Client: The target is a MoaD/ThiS family protein from Sphingomonadaceae: MTEVQIELCGRLADQLGRQISAVVPDRGLAVEGLLATLSTTFPPLEVPIASGRIKVCVNDEIVSQDYVVQPQDEVALFPPVSGG

The starting antibody Fv, numbered sequentially along each chain, is: VH: QVQLVQSGGEVKKPGASVKVSCKASGYTFTDNRISWVRQAPGQGLEWMGWINPNSGNTNYEQKFQGRVTMTTDTSTGTAYMELRSLTSDDTAVYYCAREAYFEGYDFFNRIMDVWGQGTTVTVSS VL: DIQLTQSPDSLAVSLGERATINCKSSQSLYQSDFGRNFLAWYQQKPGQPPKLLIYWASTRFSGVPDRFSGSGSGTDFTLTISSLQAEDVAVYYCQQSLKSSKTFGGGTKVDIK

Here is the predicted structure of the unmutated complex.
């Protein structure tokens, strides 16, 4: 189990600061499971995550919910962007 | 003022290793990733990878995986890049660069806003 | 990997005249989730490290003179120097930051005619 730093972008950072953390098993954790953990740990993330519009970037690439995050990965969360 | 100051130039033989240092000042060292970029004589820029001083995590360009090690010493604010098994193709100027952080920062926008002066590494057979 | 092709390889422009540098990407650099093109421009003067000029295709970095402007979207991008000054003699590089494997264009050398 390793603590992974999660960078928050846009209005998520306004609510929770630039970084939060989550624990990831050494075998990894799918993005879907990570988002579920974050939703329960950080109340401001519950609604954005439930809406399905949070985008997840791992090592500078947007990834799908079945991507398996490793303990050494750099993770960022982005809110939906209007007018895009 | 934000500044990155690199170690001096080096001459190496094929098969040796080189370790370049990059001393940061003027900002909180752990706030920003450090990228390493090299430039062979008369050639363009080649990204080698980054290190996150806060986590110790690294991401290496595939070409360099297995030959490069990037580290930091947070007590001194210094980043290091070690390249092993040198060949003449590794002759280049090696730069460290700070990845920018902007208010409202976009994680994808990993651009390099401050660069070191460069370290010339010459590999001669 | 995303390939970036710059043109021309070199360019000679009279003082005070416009210089135009093109960068073409093998894939679109537009990311709809952010509404941005993830393309940056750097200047490298002889004997110096690169310096950031433009990011998000068209946003000038702090302290960059307004004679430098970036434009374009998707796969085609342009750096324009509206009135070339002597201190603008340099090689200019585009760089994509859309993918984790960062790539640079091959560079465009700008000289005074």
């Amino acid at each position: 189990m390793t603590e992974v730093q999660i960078e928050l972008c846009g209005r998520l950072a306004d609510q929770l600061g630039r970084q939060i953390s989550a624990v990831v098993p050494d075998r990894g954790l799918a993005v879907e499971g990570l988002l579920a953990t974050l939703s329960t740990t950080f109340p401001p993330l519950e609604v954005p995550i439930a809406s399905g519009r949070i985008k997840v970037c791992v090592n500078d690439e947007i990834v799908s919910q079945d991507y398996v995050v490793q303990p050494q990965d750099e993770v960022a969360l982005f809110p939906p962007v209007s007018g895009g | 003022q934000v500044q990155l100051v690199q170690s001096g130039g080096e001459v190496k033989k094929p098969g040796a290793s080189v370790k370049v240092s990059c001393k940061a000042s003027g900002y909180t060292f752990t706030d920003n990733r450090i990228s390493w970029v090299r430039q062979a004589p008369g050639q363009g820029l080649e990204w080698m990878g980054w290190i996150n001083p806060n986590s110790g995590n690294t991401n290496y360009e595939q070409k360099f995986q297995g030959r490069v090690t990037m580290t930091t010493d947070t007590s001194t604010g210094t980043a290091y890049m070690e390249l092993r098994s040198l060949t003449s193709d590794d002759t280049a100027v090696y730069y460290c660069a700070r990845e920018a952080y902007f208010e409202g920062y976009d994680f994808f926008n990993r651009i390099m806003d401050v660069w070191g002066q460069g370290t010339t590494v010459t590999v001669s057979s | 990997d995303i390939q970036l092709t710059q043109s021309p390889d070199s360019l000679a422009v009279s003082l005070g005249e416009r210089a135009t540098i093109n960068c073409k990407s093998s894939q679109s650099l537009y990311q709809s989730d952010f509404g941005r093109n993830f393309l940056a421009w750097y200047q490298q003067k002889p004997g110096q490290p690169p310096k950031l000029l433009i990011y998000w295709a068209s946003t000038r970095f702090s302290g960059v003179p307004d004679r430098f402007s970036g434009s374009g979207s998707g796969t085609d991008f342009t750096l324009t120097i509206s009135s070339l000054q002597a201190e603008d003699v340099a090689v200019y590089y585009c760089q994509q930051s859309l993918k984790s494997s960062k790539t640079f264009g091959g560079g465009t050398k700008v000289d005074i005619k």

Consultant: Every structure and binding outcome here comes from prediction, not measurement.

Client: What do heavy N57L in CDR-H2 and heavy F108Y in CDR-H3 do?

Consultant: They are expected to reduce affinity, so the starting design stays. Heavy Asn57 hydrogen-bonds to target Glu74 and the Gln72 backbone, which a leucine side chain cannot do. Heavy Phe108 rests against target Cys57, Asp60, Ile62 and Phe78, where an added hydroxyl may fit poorly. The variant cannot be placed reliably, so both explanations are inferences.

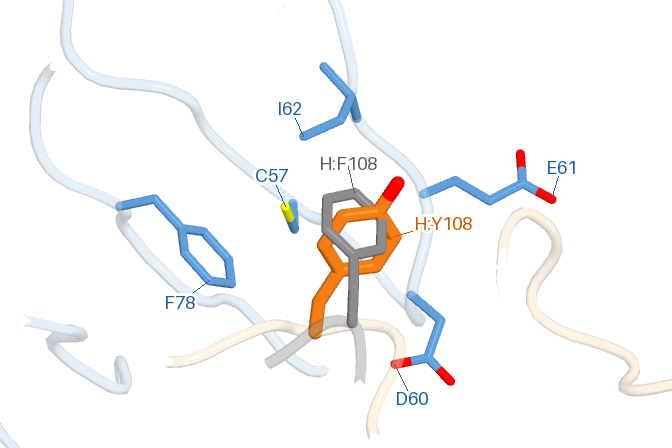
Heavy F108Y, with the old side chain gray, the new one orange, and target Cys57, Asp60, Glu61, Ile62 and Phe78 blue. Only one of the repeated predictions is pictured each time, with dashes for its possible hydrogen bonds; the discussion ignores those that don't recur across predictions.

Client: What about heavy S55R in CDR-H2 with light K99R in CDR-L3?

Consultant: This is a better predicted binder and becomes the best design so far. Heavy Ser55 hydrogen-bonds to target Glu74, whereas the longer arginine reaches the backbone of target Pro71 and Asp73. Light Lys99 only grazes target Asp60 and Glu61, but arginine forms a salt bridge with that glutamate. Heavy Arg33 also gains a salt bridge to target Glu74. Both substitutions plausibly suit this acidic surface.

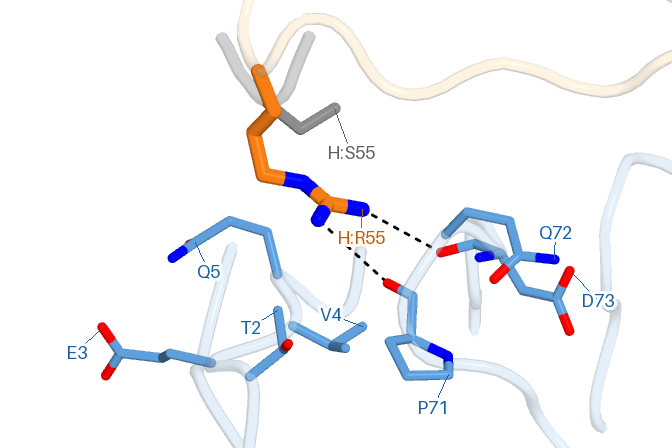
Heavy S55R beside target Pro71, Gln72 and Asp73.

Client: How do heavy N52H, heavy Y105F and light R99G fare?

Consultant: The modelled interface deteriorates sharply, and none is kept. Heavy Asn52 in CDR-H2 hydrogen-bonds to target Glu74, heavy Tyr105 in CDR-H3 lies against target Pro79 and Val81, and light Arg99 pairs with target Glu61. Glycine cannot supply that salt bridge, but with no dependable pose the cause stays open.

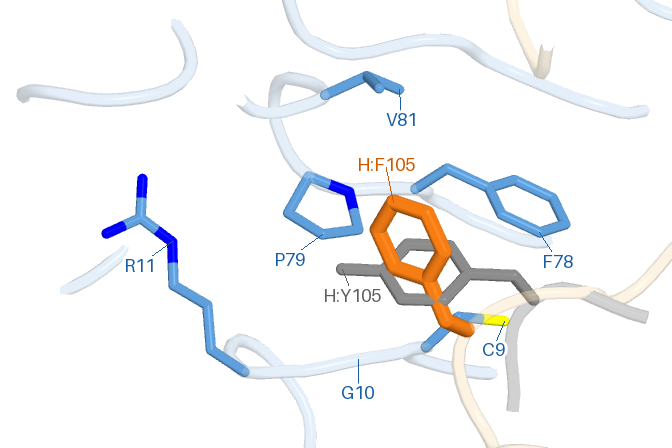
Heavy Y105F near target Gly10, Pro79 and Val81.

Client: And heavy G104L, in CDR-H3?

Consultant: It is predicted to be harmless but brings no gain, so glycine stays. Heavy Gly104 brushes target Cys9, and leucine finds no lasting partner. Heavy Tyr101 loses a hydrogen bond to target Glu7 and heavy Tyr105 leaves target Pro79, with little apparent cost.

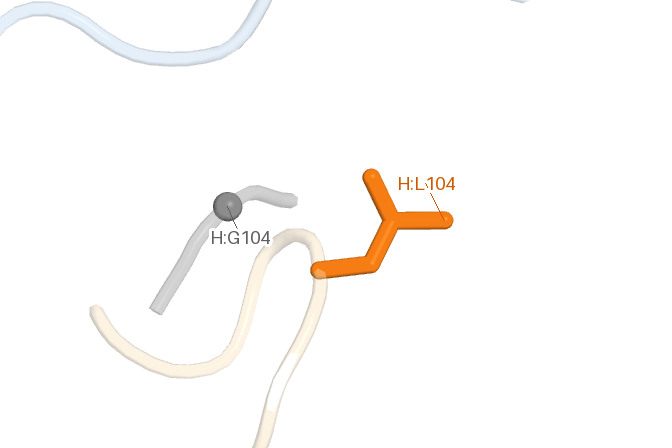
Heavy G104L, with no target residue close enough to draw.

Client: What happens with heavy N109R in CDR-H3 and light S97L in CDR-L3?

Consultant: The modelled interaction gets stronger, and both carry forward. Heavy Asn109 has no steady contact, while the longer, positive arginine forms a salt bridge with target Glu7. Light position 97 skims target Asp60 before and after, and heavy Arg110 gains a hydrogen bond to that aspartate's backbone. The new charge pair is a plausible cause, though neither substitution is seen alone.

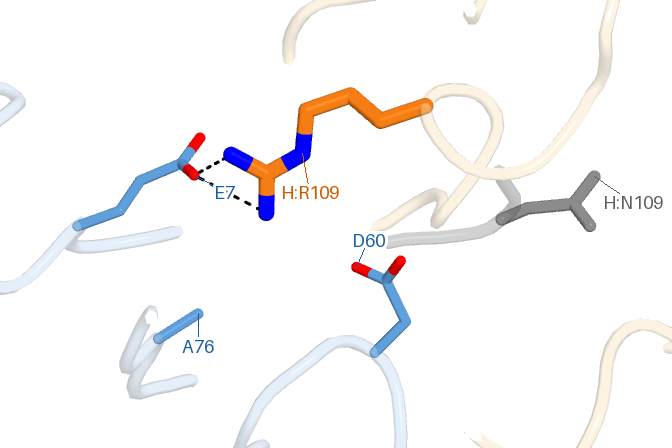
Heavy N109R with target Glu7, Asp60 and Ala76, the old binder laid onto the new pose.

Client: What of heavy A100T and F108P in CDR-H3, with light F38L in CDR-L1?

Consultant: Together they are expected to enhance affinity, giving the best design so far. By this stage heavy Phe108 has no steady contact. In a shifted pose, proline there nestles against target Cys9, Cys57, Ala76 and Phe78, a largely nonpolar patch that may suit its compact ring. Heavy Tyr101 regains its bond to target Glu7, and heavy Tyr105 bonds backbone to backbone with target Gly10. The other two positions make no lasting contact before or after, but could contribute indirectly.

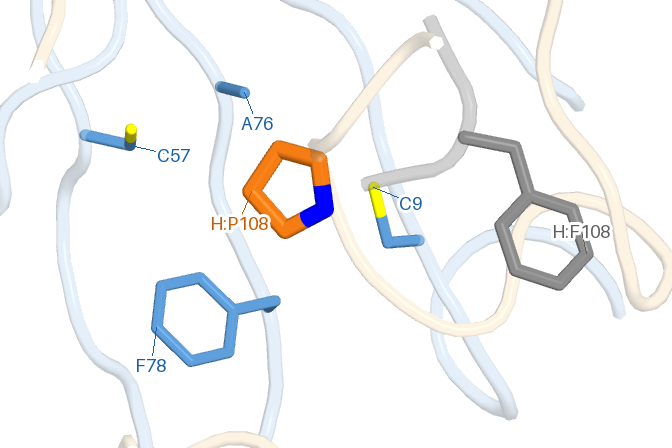
Heavy F108P with target Cys9, Cys57, Ala76 and Phe78, the old binder laid onto the new pose.

Client: How does heavy R33K in CDR-H1 compare?

Consultant: It is predicted to be harmful, so arginine stays. Lysine preserves the salt bridges to target Asp60 and Glu74, yet the pose moves. Heavy Arg55 loses its hydrogen bond to target Pro71, and heavy Tyr105 its bond to target Gly10. Arginine's broad, flat head may set a geometry that charge alone cannot.

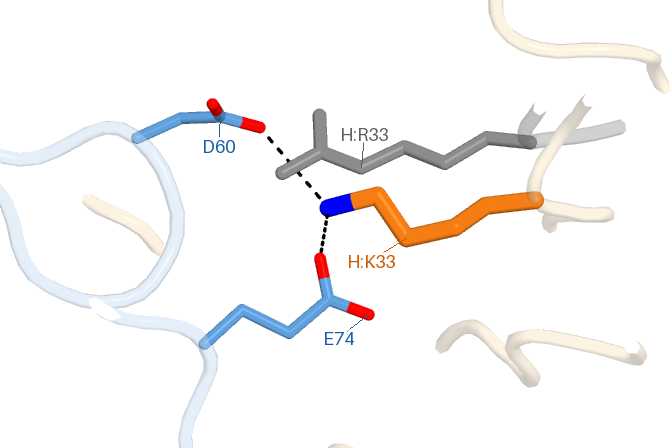
Heavy R33K with target Asp60 and Glu74.

Client: And light L98K, in CDR-L3?

Consultant: Predicted affinity is about the same, and leucine is retained. It only grazes target Asp60, and lysine likewise just skims target Asp60 and Glu61. A positive charge near acidic residues does not necessarily form a salt bridge.

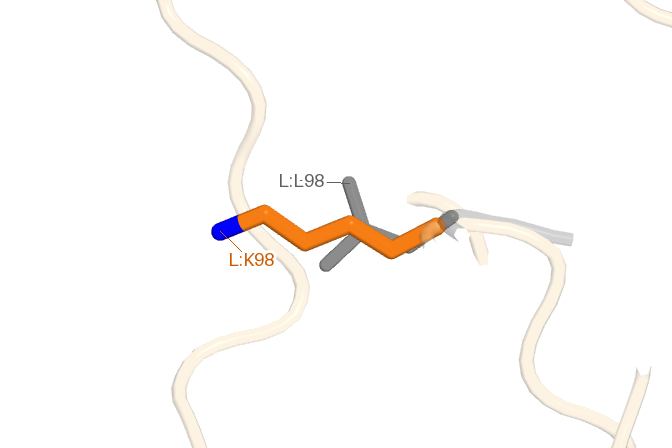
Light L98K, with no target residue near enough to show.

Client: What comes of heavy N57Y with heavy R109G?

Consultant: That design is a far poorer predicted binder and is set aside. It replaces heavy Asn57, which bonds to target Gln72 and Glu74, and heavy Arg109, which now lies against target Asp60 and bonds to its backbone. Tyrosine may be too bulky and glycine has no side chain to offer, but there is no trustworthy pose to check either idea.

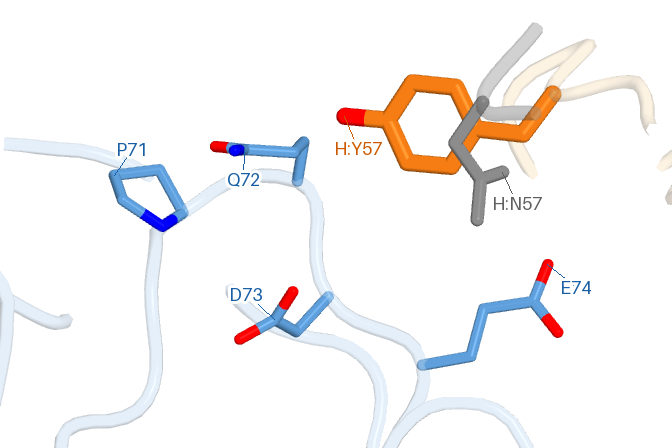
Heavy N57Y beside target Pro71, Gln72, Asp73 and Glu74.

Client: How about heavy N57K with light S100T in CDR-L3?

Consultant: The modelled interaction gets much weaker, so neither is kept. Heavy Lys57 touches target Glu74 but lacks asparagine's hydrogen bonds. Light Ser100 bonds to target Glu61 through both backbone and side chain, whereas threonine merely rests on target Asp60. Heavy Arg55 also loses its bonds to the target backbone. Precise hydrogen bonding seems to matter, though either substitution could be responsible.

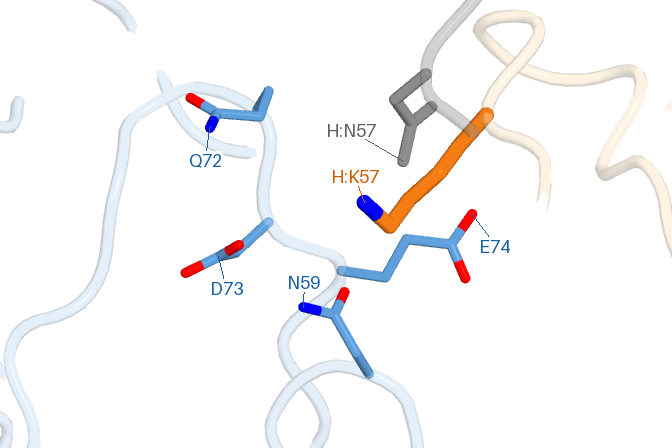
Heavy N57K near target Asn59, Gln72, Asp73 and Glu74.

Client: What do heavy E99A and I111H do in CDR-H3?

Consultant: The modelled interface improves, making this the best design so far. Neither position holds a target contact before or after, although heavy Phe107 now meets target Val81. Removing a negative charge might help against an acidic surface, but the contacts do not settle the reason.

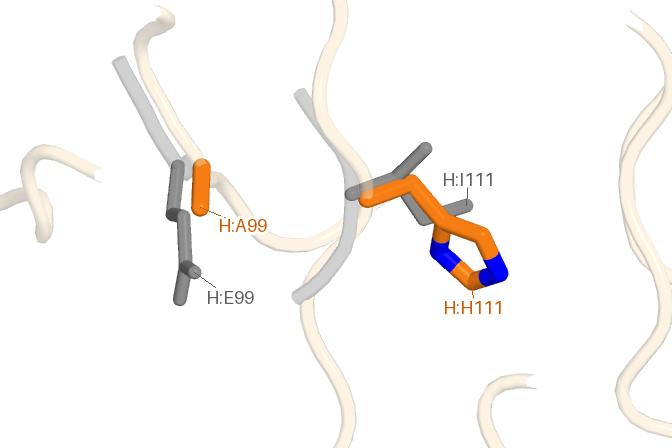
Heavy E99A and I111H, with no target residue within drawing range.

Client: And heavy N52Y with heavy R109I?

Consultant: They are expected to reduce affinity greatly and are dropped. Tyrosine at heavy 52 still touches target Glu74, but its hydrogen bond goes to target Glu7 instead. Isoleucine at heavy 109 lies against target Asp60 and Ile62 without arginine's bond to the backbone. Heavy Arg55 and Pro108 also lose contacts, suggesting that the disturbance spreads.

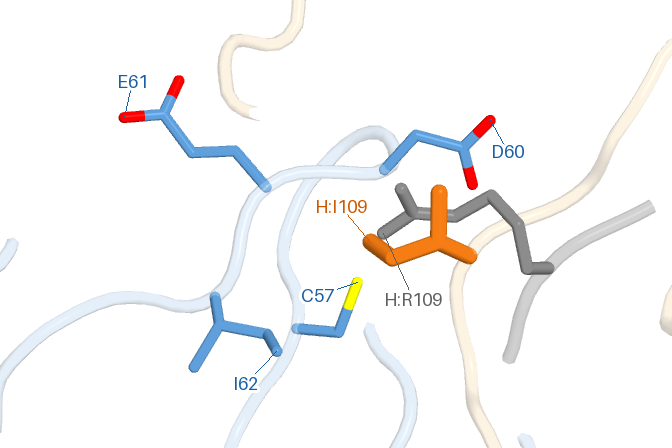
Heavy R109I with target Cys57, Asp60, Glu61 and Ile62.

Client: What is the result for heavy Y101D and R109K, both in CDR-H3?

Consultant: The pair is predicted to be very harmful, and the best design so far stands. Heavy Tyr101 leans on target Glu7 and hydrogen-bonds to it, while aspartate, which that glutamate may repel, only brushes target Arg18. Heavy Lys109 keeps the positive charge but loses the hold on target Asp60. Heavy Pro108 also parts from target Cys9 and Cys57.

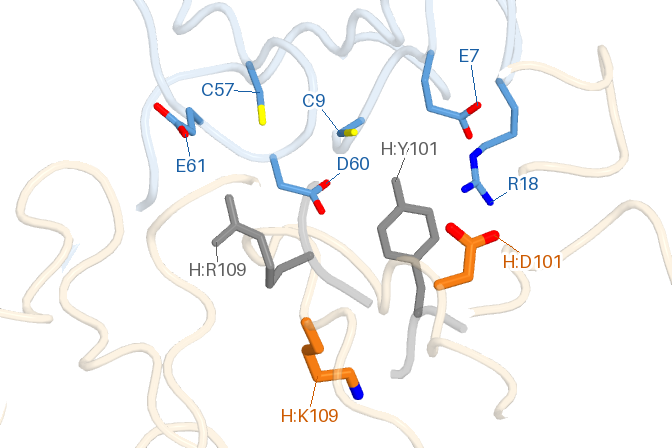
Heavy Y101D and R109K with target residues including Glu7, Arg18 and Asp60.

Client: How does heavy P108K fare with light Y30M in CDR-L1?

Consultant: The modelled interface deteriorates badly, so both are discarded. Heavy Pro108 sits on target Cys9, Cys57, Ala76 and Phe78, whereas lysine finds no stable contact and the pose shifts. Light position 30 has no steady partner either way. A flexible, charged side chain probably suits that patch poorly, though the light substitution may share the blame.

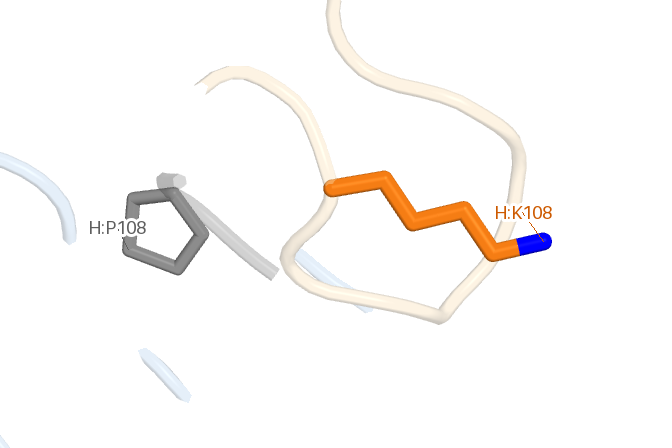
Heavy P108K, the old binder laid onto the new pose, with no target residue close enough to draw.

Client: What about light R36K, also in CDR-L1?

Consultant: The modelled interaction is essentially unchanged, and arginine stays. Neither side chain engages the target steadily, and the charge is conserved.

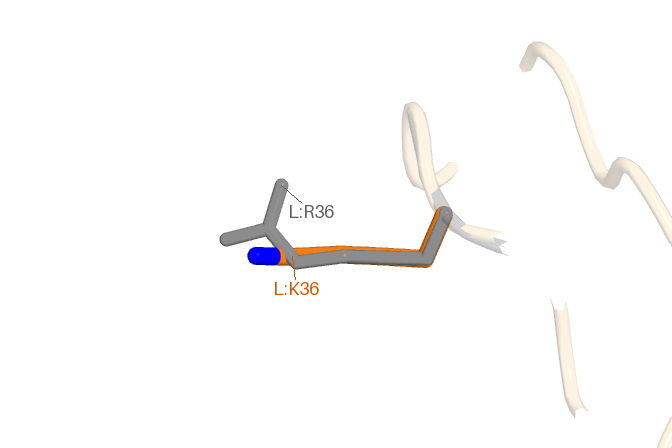
Light R36K, with no target residue near enough to show.

Client: And heavy F102I, in CDR-H3?

Consultant: It is predicted to be helpful and carries forward. As a lone substitution it earns the credit, yet neither phenylalanine nor isoleucine keeps in touch with the target, so the contacts do not explain the gain. An effect on loop shape is one possibility.

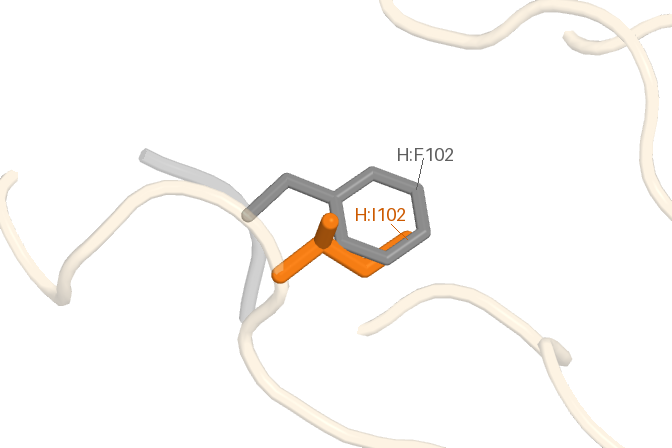
Heavy F102I, with no target residue within drawing range.

Client: What happens with heavy Y105L and R110I in the same loop?

Consultant: This is a much poorer predicted binder, and neither is adopted. Heavy Tyr105 bonds to the target Gly10 backbone and lies against target Ala13 and Arg18, none of which leucine maintains. Heavy Arg110 forms a salt bridge with target Glu7, while uncharged isoleucine only rests on target Asp60. Heavy Phe107 and Pro108 lose some packing too, suggesting a less well seated loop.

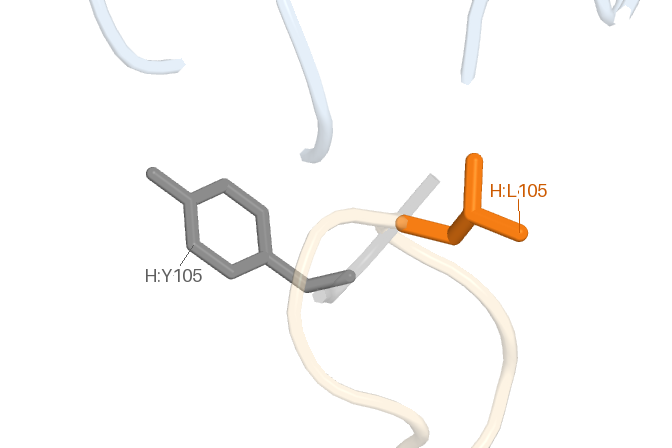
Heavy Y105L, the old binder laid onto the new pose, with no target residue close enough to draw.

Client: Which design is best overall?

Consultant: The one carrying heavy S55R, E99A, A100T, F102I, F108P, N109R and I111H, with light F38L, S97L and K99R. It is a far better predicted binder than the start, and its interface is modelled with confidence. Its sequence is: VH: QVQLVQSGGEVKKPGASVKVSCKASGYTFTDNRISWVRQAPGQGLEWMGWINPNRGNTNYEQKFQGRVTMTTDTSTGTAYMELRSLTSDDTAVYYCARATYIEGYDFPRRHMDVWGQGTTVTVSS VL: DIQLTQSPDSLAVSLGERATINCKSSQSLYQSDFGRNLLAWYQQKPGQPPKLLIYWASTRFSGVPDRFSGSGSGTDFTLTISSLQAEDVAVYYCQQLLRSSKTFGGGTKVDIK

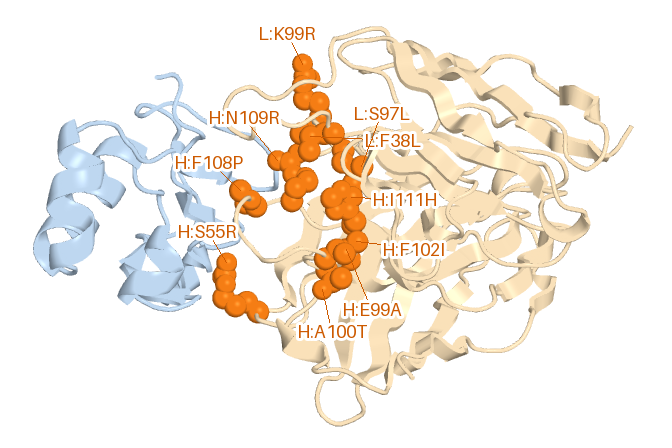
The whole final complex, target pale blue and binder pale orange, with side chains that differ from the start as orange spheres.

Client: What does this target want from a binder?

Consultant: The predictions favor well-placed positive and hydrogen-bonding groups against its acidic residues. Heavy Arg33 bridges target Asp60 and Glu74, heavy Arg109 and light Lys102 also engage target Asp60, and heavy Arg110 and Tyr101 hold target Glu7. Heavy Arg55 reaches the backbone of target Pro71 and Asp73. Small polar side chains appear suited to heavy 52 and 57, facing target Glu74, and to light 100, which meets target Glu61 alongside light Arg99.

On the nonpolar patch, they favor compact heavy Pro108 against target Cys9, Cys57, Ala76 and Phe78, with aromatic heavy Phe107 and light Phe34 also covering target Phe78. Heavy Tyr105 lies by target Gly10, Ala13 and Arg18, and light Asp33 pairs with target Lys55.

They disfavor lysine at heavy 33. Less certainly, because these substitutions come in combinations, they argue against enlarging heavy Asn52 or Asn57, putting a charge at heavy 101 or 108, and replacing heavy Tyr105, Arg109 or Arg110. CDR-H3 positions without direct contacts, such as heavy 102, remain worth varying.